Changing a minibinder for a cytochrome c-type biogenesis protein H Ig-like domain

The target is a cytochrome c-type biogenesis protein H Ig-like domain-containing protein from Halobacteriovoraceae, and the starting design is a 64-residue minibinder with two helices.

Target sequence: MNIIKLSILSVIMYAAFSVQAESLSGIVNIKGKVPKGTLYIFAKKFGSAMPMPLAVQRIESPKYPVKFMLDESKKMIPSIPFKGPFVIVARISPSGSAMDKTGVEVKTSKPISLGAKDIQLTLIGNQ

Starting design: NDDDDFPASGGESPAARRRRRILIRLAVLLMVFLPWRRRGGNDPEIARKFASYFRELLEELAAV

The predicted pose of the binder on its target:
């Protein structure tokens, strides 16, 4: 195979990888007694002063453990790039409103890169 | 699990699911905006971004 044919094949394979969507995935579990409610899972930009999340998944009747996947299909605003580093937040809303912070919440402590899998979040309730 | 990606009853149309997802995002955007305003947020650059984000979501909703 001559060098020109090999170079063209490499560019095509590279371009194919470049169009593949990336995601964040993992599970949300509970420990102890948590209030019932809607589960929100947010991806926020790590270190950003802007409080708006980049992506959101809403699960109205969660059955724990809850598997989640955040990708471009779950973006808040289409024109904003879905790029890390991220903080992943899980929050239970007893009223169903994302404004309701009366439930429980957990966040990742270290910055999360796009493509991270097996992200583990545990919502810790009271006795 | 009942979530945005899986209809609870299995009868939701694709258009209805898309509309519901946009409405959820609008609600979340409002929930970011209102506390920002309540804490005294008035930076014109940030306010224009919020207006642009609301416009973008409303246009997406109109296109369903």
């Amino acid at each position: 195979m001559n060098i020109i044919k090999l170079s063209i094949l490499s560019v095509i394979m590279y371009a194919a990888f470049s169009v593949q969507a990336e995601s964040l995935s993992g599970i949300v579990n509970i420990k102890g007694k948590v209030p019932k409610g809607t589960l929100y899972i947010f991806a926020k930009k790590f270190g950003s002063a802007m409080p708006m999340p980049l992506a959101v998944q809403r699960i109205e009747s969660p059955k724990y453990p809850v598997k989640f996947m955040l990708d471009e299909s779950k973006k808040m605003i289409p024109s904003i790039p879905f790029k890390g580093p991220f903080v992943i937040v899980a929050r239970i809303s007893p009223s169903g409103s994302a404004m309701d912070k009366t439930g429980v919440e957990v966040k990742t402590s270290k910055p999360i890169s796009l493509g991270a899998k097996d992200i583990q979040l545990t919502l810790i309730g009271n006795q | 699990n009942d979530d945005d990606d899986f209809p609870a009853s299995g009868g939701e149309s694709p258009a209805a699911r898309r509309r519901r997802r946009i409405l959820i995002r609008l609600a979340v955007l409002l929930m970011v905006f209102l506390p920002w305003r309540r804490r005294g947020g008035n930076d014109p650059e940030i306010a224009r971004k919020f207006a642009s984000y609301f416009r973008e979501l409303l246009e997406e909703l109109a296109a369903v």

The binder's first helix lays Ile24, Arg25, Val28, Leu29, Met31 and Val32 across a methionine-rich surface that includes the target's Met52, Met76 and Met99. From the second helix, Phe50, Tyr53 and Leu57 meet the target's Met50, Met52, Ile77 and Ile80. The binder's acidic N-terminal tail runs along target residues 57 to 63 and pairs with the target's Lys74.

All structures and outcomes here are computed, and would take experiments to confirm.

1. With Leu34→Phe/Tyr53→Arg in place, the binder is predicted to fall far behind the starting design. The variant finds no reliable pose, so its contacts cannot be read. Binder Leu34 has no lasting contact to lose, whereas Tyr53 lies against the target's Met52, Ile77 and Ile80. A charge on that greasy patch is a plausible cause, though the phenylalanine may contribute. The starting design remains the current lead.

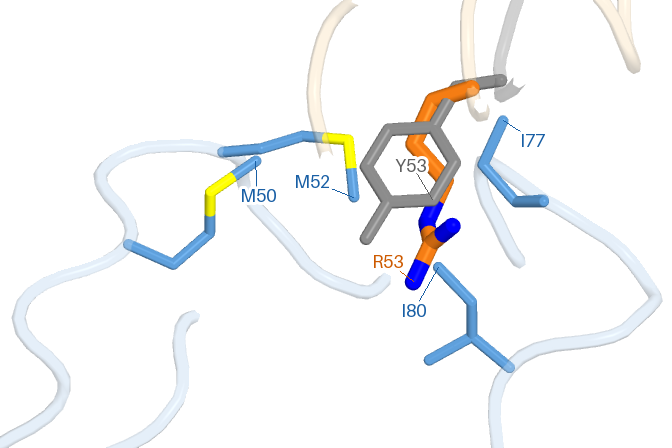
Tyr53→Arg beside target Met50, Met52, Ile77 and Ile80, with the old side chain gray, the new one orange and target residues blue. The close-ups each come from a single predicted structure, whose polar contacts are dashed; the text follows the consensus of the predictions, so the two can differ.

2. Introducing Ala27→Asp raises the binder's predicted affinity. The alanine makes no regular contact, but the aspartate settles against the target's Ser97 and Ala98, hydrogen-bonding to Ser97 and to the backbone of Ala98. A short carboxylate suits a loop that offers hydroxyl and amide donors, which probably explains the gain. Binder Met31 also picks up the target's Phe42 and Lys101, while the salt bridge from binder Asp5 to target Lys74 goes. This variant becomes the current lead.

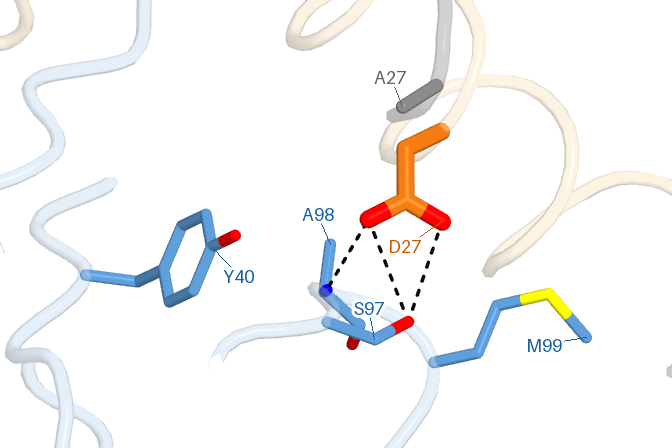
Ala27→Asp with target Tyr40, Ser97, Ala98 and Met99.

3. Swapped into the current lead, Leu29→Asp/Leu30→Phe severely impairs predicted binding. No dependable pose emerges. In the lead, binder Leu29 rests on the target's Met52, and Leu30 only grazes the target's Met99. Aspartate is a poor partner for methionine and phenylalanine adds bulk at the rim, so either could be responsible. Both changes are dropped.

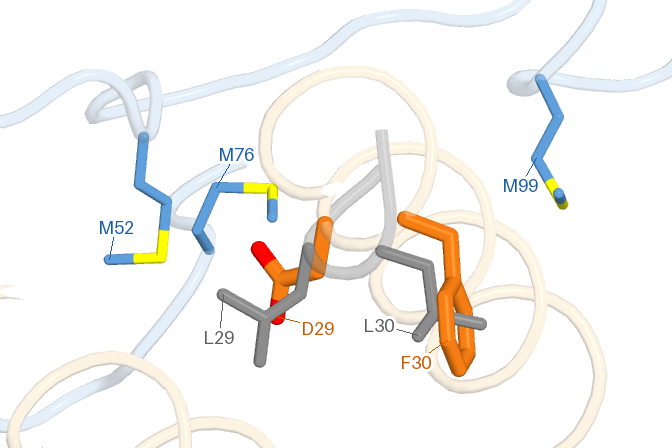
Leu29→Asp/Leu30→Phe with target Met52, Met76 and Met99.

4. Against the current lead, Asp3→Arg/Val32→Ser likely wins on predicted binding. Binder position 3 gives up a salt bridge with the target's Lys74 and now just brushes the target's Arg58 and Glu60. Ser32 touches the target's Pro51 and Met52, as the valine did. Meanwhile, binder Arg21 moves against the target's Lys74 and hydrogen-bonds to the backbone there and at Val56, although Arg25 loses some contacts. That rearrangement may be the benefit, but it cannot be assigned to either change. Both are carried forward.

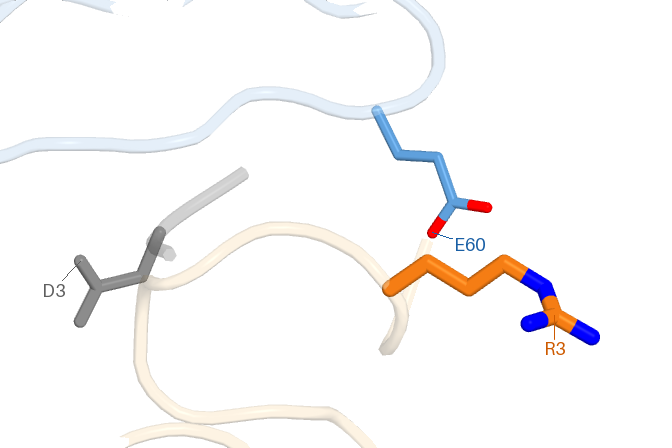
Asp3→Arg near target Glu60, with the old binder laid onto the new pose.

5. The next variant carries Asp2→Leu, and is predicted to bind about as strongly as the current lead. Neither side chain holds on to the target. This part of the binder's tail has left its starting position, so a hydrophobic residue apparently has nothing to bury itself against. The lead keeps Asp2.

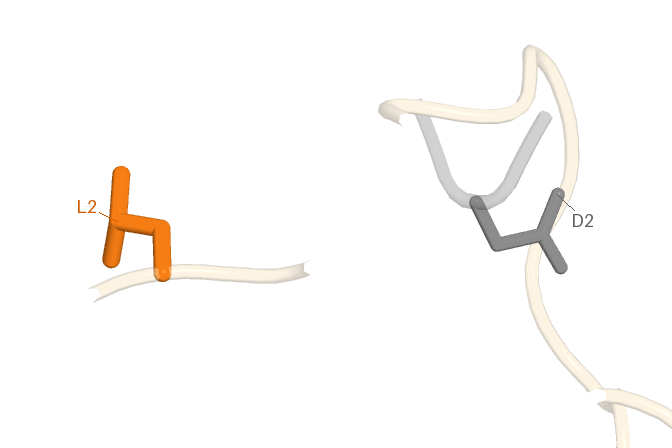
Asp2→Leu, with the old binder laid onto the new pose and no target residue close enough to draw.

6. The binder is changed by Asp5→Ser/Met31→Asp, and the predicted result is stronger binding. Binder position 5 stays clear of the target before and after. At position 31, methionine leans on the target's Phe42, Ala98, Met99 and Lys101. Aspartate keeps Ala98 and Met99, lets go of Phe42, and forms salt bridges with the target's Arg91 and Lys101. Matching this basic pocket with an acid is the likeliest explanation, although the change is not tested alone. The pair joins the current lead.

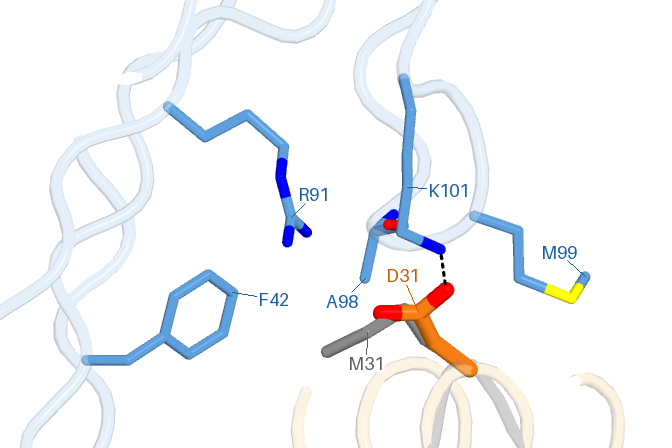
Met31→Asp with target Phe42, Arg91, Ala98, Met99 and Lys101.

7. With Asp4→Gly in place, the binder appears to match the current lead in predicted binding. Binder Asp4 sits against the target's Arg58 in the starting design, but by now it has no persistent partner, and glycine finds none either. Removing the side chain seems to cost nothing, and the lead is unchanged.

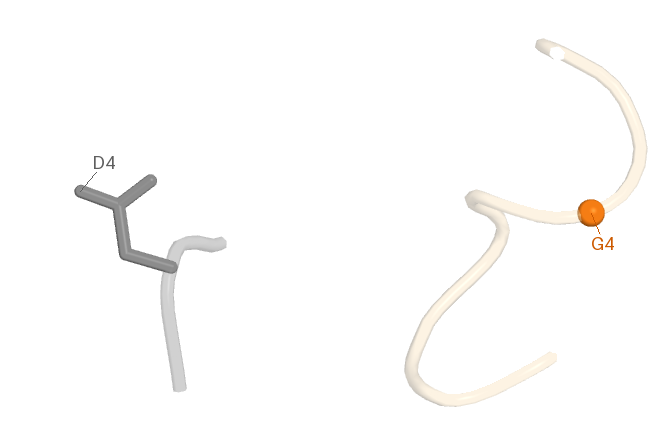
Asp4→Gly, with the old binder laid onto the new pose and no target residue within drawing range.

8. Introducing Leu30→Phe by itself lowers predicted affinity. The ring only skims the target's Met99, just like the leucine. Farther along the helix, binder Arg21 loses its hold on the target's Val56 and Lys74, while Arg25 gains a hydrogen bond to the backbone of target Lys75. The extra bulk may nudge the helix without adding useful contact. It may also account for part of the loss in variant 3, though that lead was different. Leu30 stays.

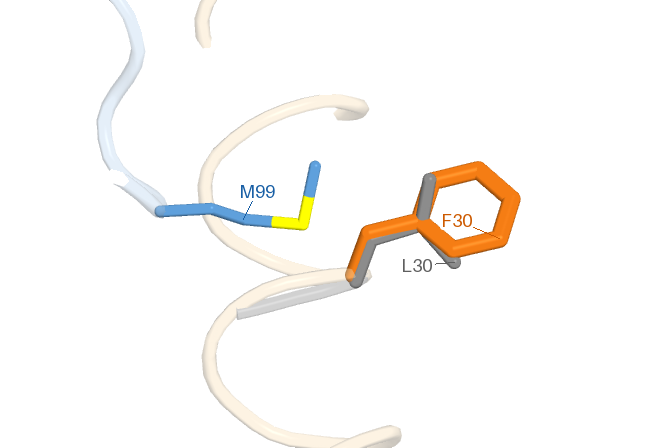
Leu30→Phe beside target Met99.

9. Swapped into the current lead, Asp4→Gly/Arg21→Trp does not appreciably alter predicted binding. Binder Gly4 again stays away from the target. Trp21 lacks the arginine's hydrogen bonds to the backbone of target Val56 and Lys74, but lies against both residues. Since the glycine is neutral alone, the broad ring seems to make up for the missing bonds. Neither change is adopted.

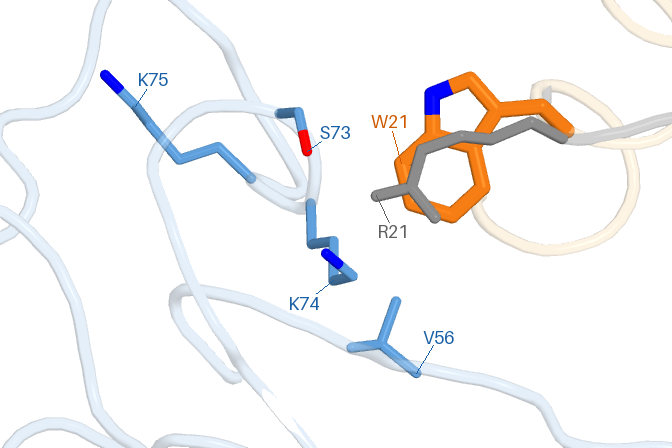
Arg21→Trp with target Val56, Ser73, Lys74 and Lys75.

10. Against the current lead, Arg25→Glu loses heavily on predicted binding. Both side chains touch the target's Met76, but only arginine hydrogen-bonds to its backbone. A charged glutamate cannot donate to a backbone carbonyl, and the target's nearby lysines provide no salt bridge in exchange. Binder Asp27 and Val28 also lose packing with the target's Ser97 and Val56, respectively. Losing the donor and reversing the charge probably unsettles the helix, despite some new contacts from binder Leu29 and Ser32. Arg25 is retained.

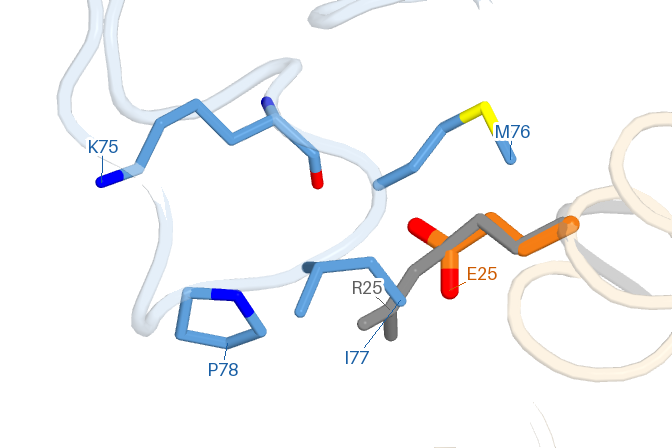
Arg25→Glu with target Lys75, Met76, Ile77 and Pro78.

11. This variant carries Asp31→Asn/Ile46→Leu, and is predicted to bind more weakly than the current lead. Binder Asn31 is close to aspartate in shape but uncharged. It loses the salt bridges to the target's Arg91 and Lys101, and touches only Met99. Binder position 46 shifts from the target's Ala49 to Met50. The result supports a role for negative charge at position 31, though the leucine's share is unknown. Both changes are set aside.

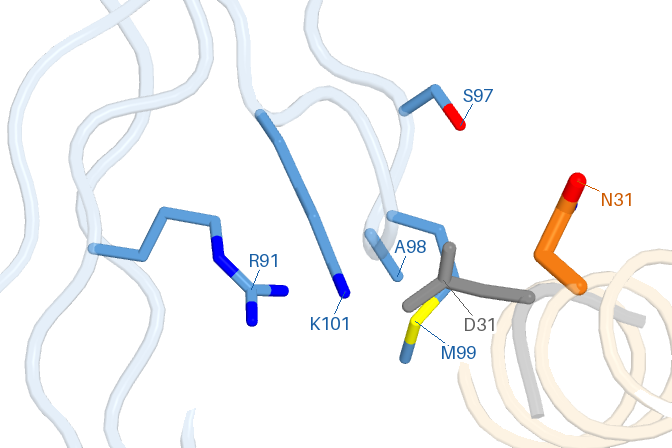
Asp31→Asn with target Arg91, Ser97, Ala98, Met99 and Lys101.

12. The binder is changed by Tyr53→Ile, and predicted binding weakens. The tyrosine spans the target's Met50, Met52, Ile77 and Ile80, whereas the shorter isoleucine reaches only Met52 and Ile77. Binder Arg21 also comes away from the target's Val56 and Lys74. Hydrophobic character alone seems insufficient for a patch this wide, and the lead keeps its tyrosine.

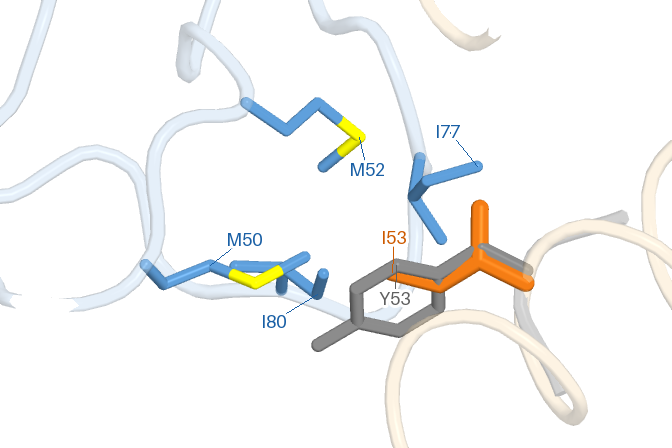
Tyr53→Ile with target Met50, Met52, Ile77 and Ile80.

13. With Tyr53→Phe in place, the binder is expected to hold level with the current lead. Phenylalanine covers the same target residues: Met50, Met52, Ile77 and Ile80. Taken with the isoleucine result, this suggests that the aromatic ring does the work and the hydroxyl is dispensable. With no gain, Tyr53 stays.

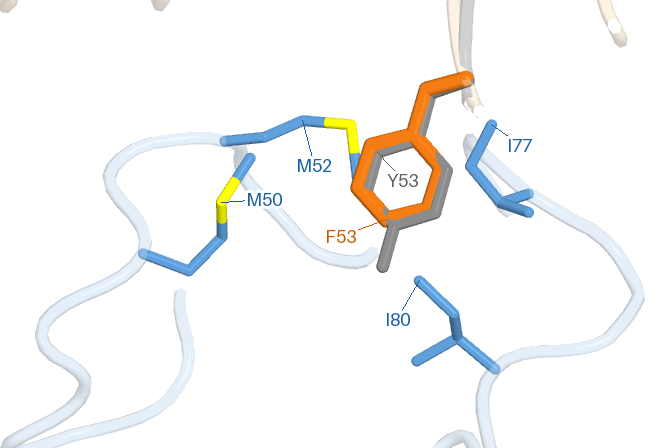
Tyr53→Phe with target Met50, Met52, Ile77 and Ile80.

14. Introducing Arg21→Trp/Pro35→Ser keeps predicted affinity about where it is. Binder Trp21 again rests against the target's Val56 and Lys74. Ser35 hydrogen-bonds to the target's Lys101, which the proline hardly reaches, but binder Asp31 loses its salt bridge with target Arg91 and binder Val28 leaves target Val56. These gains and losses may cancel. The current lead stands.

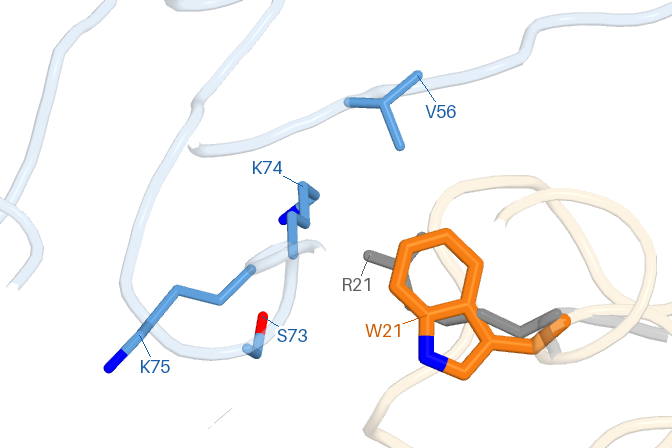
Arg21→Trp among target Val56, Ser73, Lys74 and Lys75.

15. Swapped into the current lead, Pro35→Ser/Asp43→Ser makes no clear difference to predicted binding. Binder position 43, in the loop between the helices, stays off the target. Ser35 again bonds to the target's Lys101, and the bridge between binder Asp31 and target Arg91 again disappears. Seeing this exchange with different companion changes suggests that the serine trades one polar contact for another. Neither change is kept.

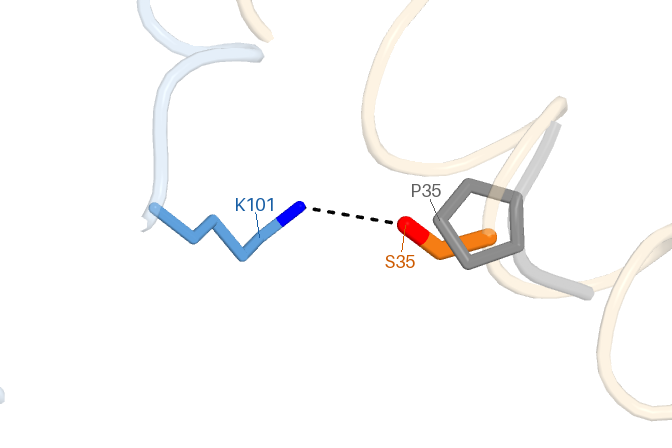
Pro35→Ser beside target Lys101.

16. Against the current lead, Glu60→Ile likely loses on predicted binding. The isoleucine makes fuller contact with the target's Pro78 than the glutamate does, so the local packing does not explain the result. Elsewhere, binder Arg21 releases the target's Val56 and Lys74, while Arg25 gains backbone hydrogen bonds at target Ser73 and Lys75. A less favorable seating of the binder is possible, and Glu60 remains.

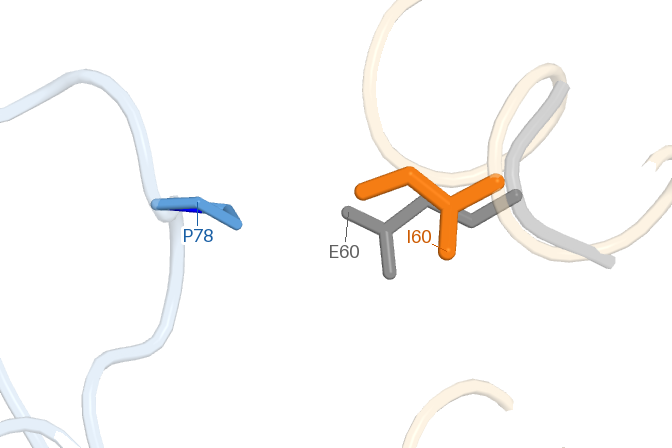
Glu60→Ile beside target Pro78.

The best design overall is variant 6, which carries Asp3→Arg/Asp5→Ser/Ala27→Asp/Met31→Asp/Val32→Ser. It is predicted to bind far better than the starting design, and its modelled interface is a confident one.

Final design: NDRDSFPASGGESPAARRRRRILIRLDVLLDSFLPWRRRGGNDPEIARKFASYFRELLEELAAV

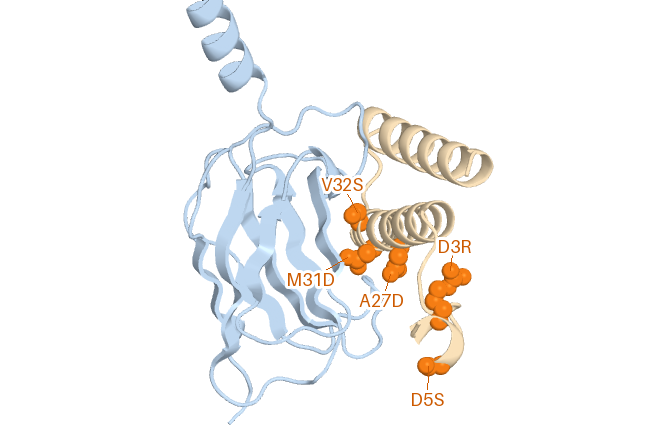
The final complex, with the target pale blue, the binder pale orange and side chains that differ from the start as orange spheres.

For this target, the predictions favor a hydrophobic center with well-placed polar anchors around it. On the first helix, binder Val28 sits among the target's Phe42, Pro53, Val56, Met76 and Ala98, and binder Leu29 covers target Met52. On the second, binder Phe50 and Leu57 flank position 53, which does best with an aromatic ring, tyrosine or phenylalanine, stretching from the target's Met50 to Ile80.

On one side, the predictions favor aspartate at binder position 27 for the target's Ser97 and Ala98, and at position 31 for the target's Arg91 and Lys101. On the other, they favor arginine at binder position 25, bonded to the backbone of target Met76. Binder position 21 accepts either arginine or tryptophan against the target's Val56 and Lys74.

The changes to avoid, by these predictions, are an acid at binder position 25, isoleucine at 53 or 60, and phenylalanine at 30. Charges at 29 or 53 and a neutral residue at 31 also look risky, though that evidence comes from paired changes. Once the helices are seated, changes at tail positions 2 and 4 offer little, and a new contact at the rim is no guarantee of stronger predicted binding.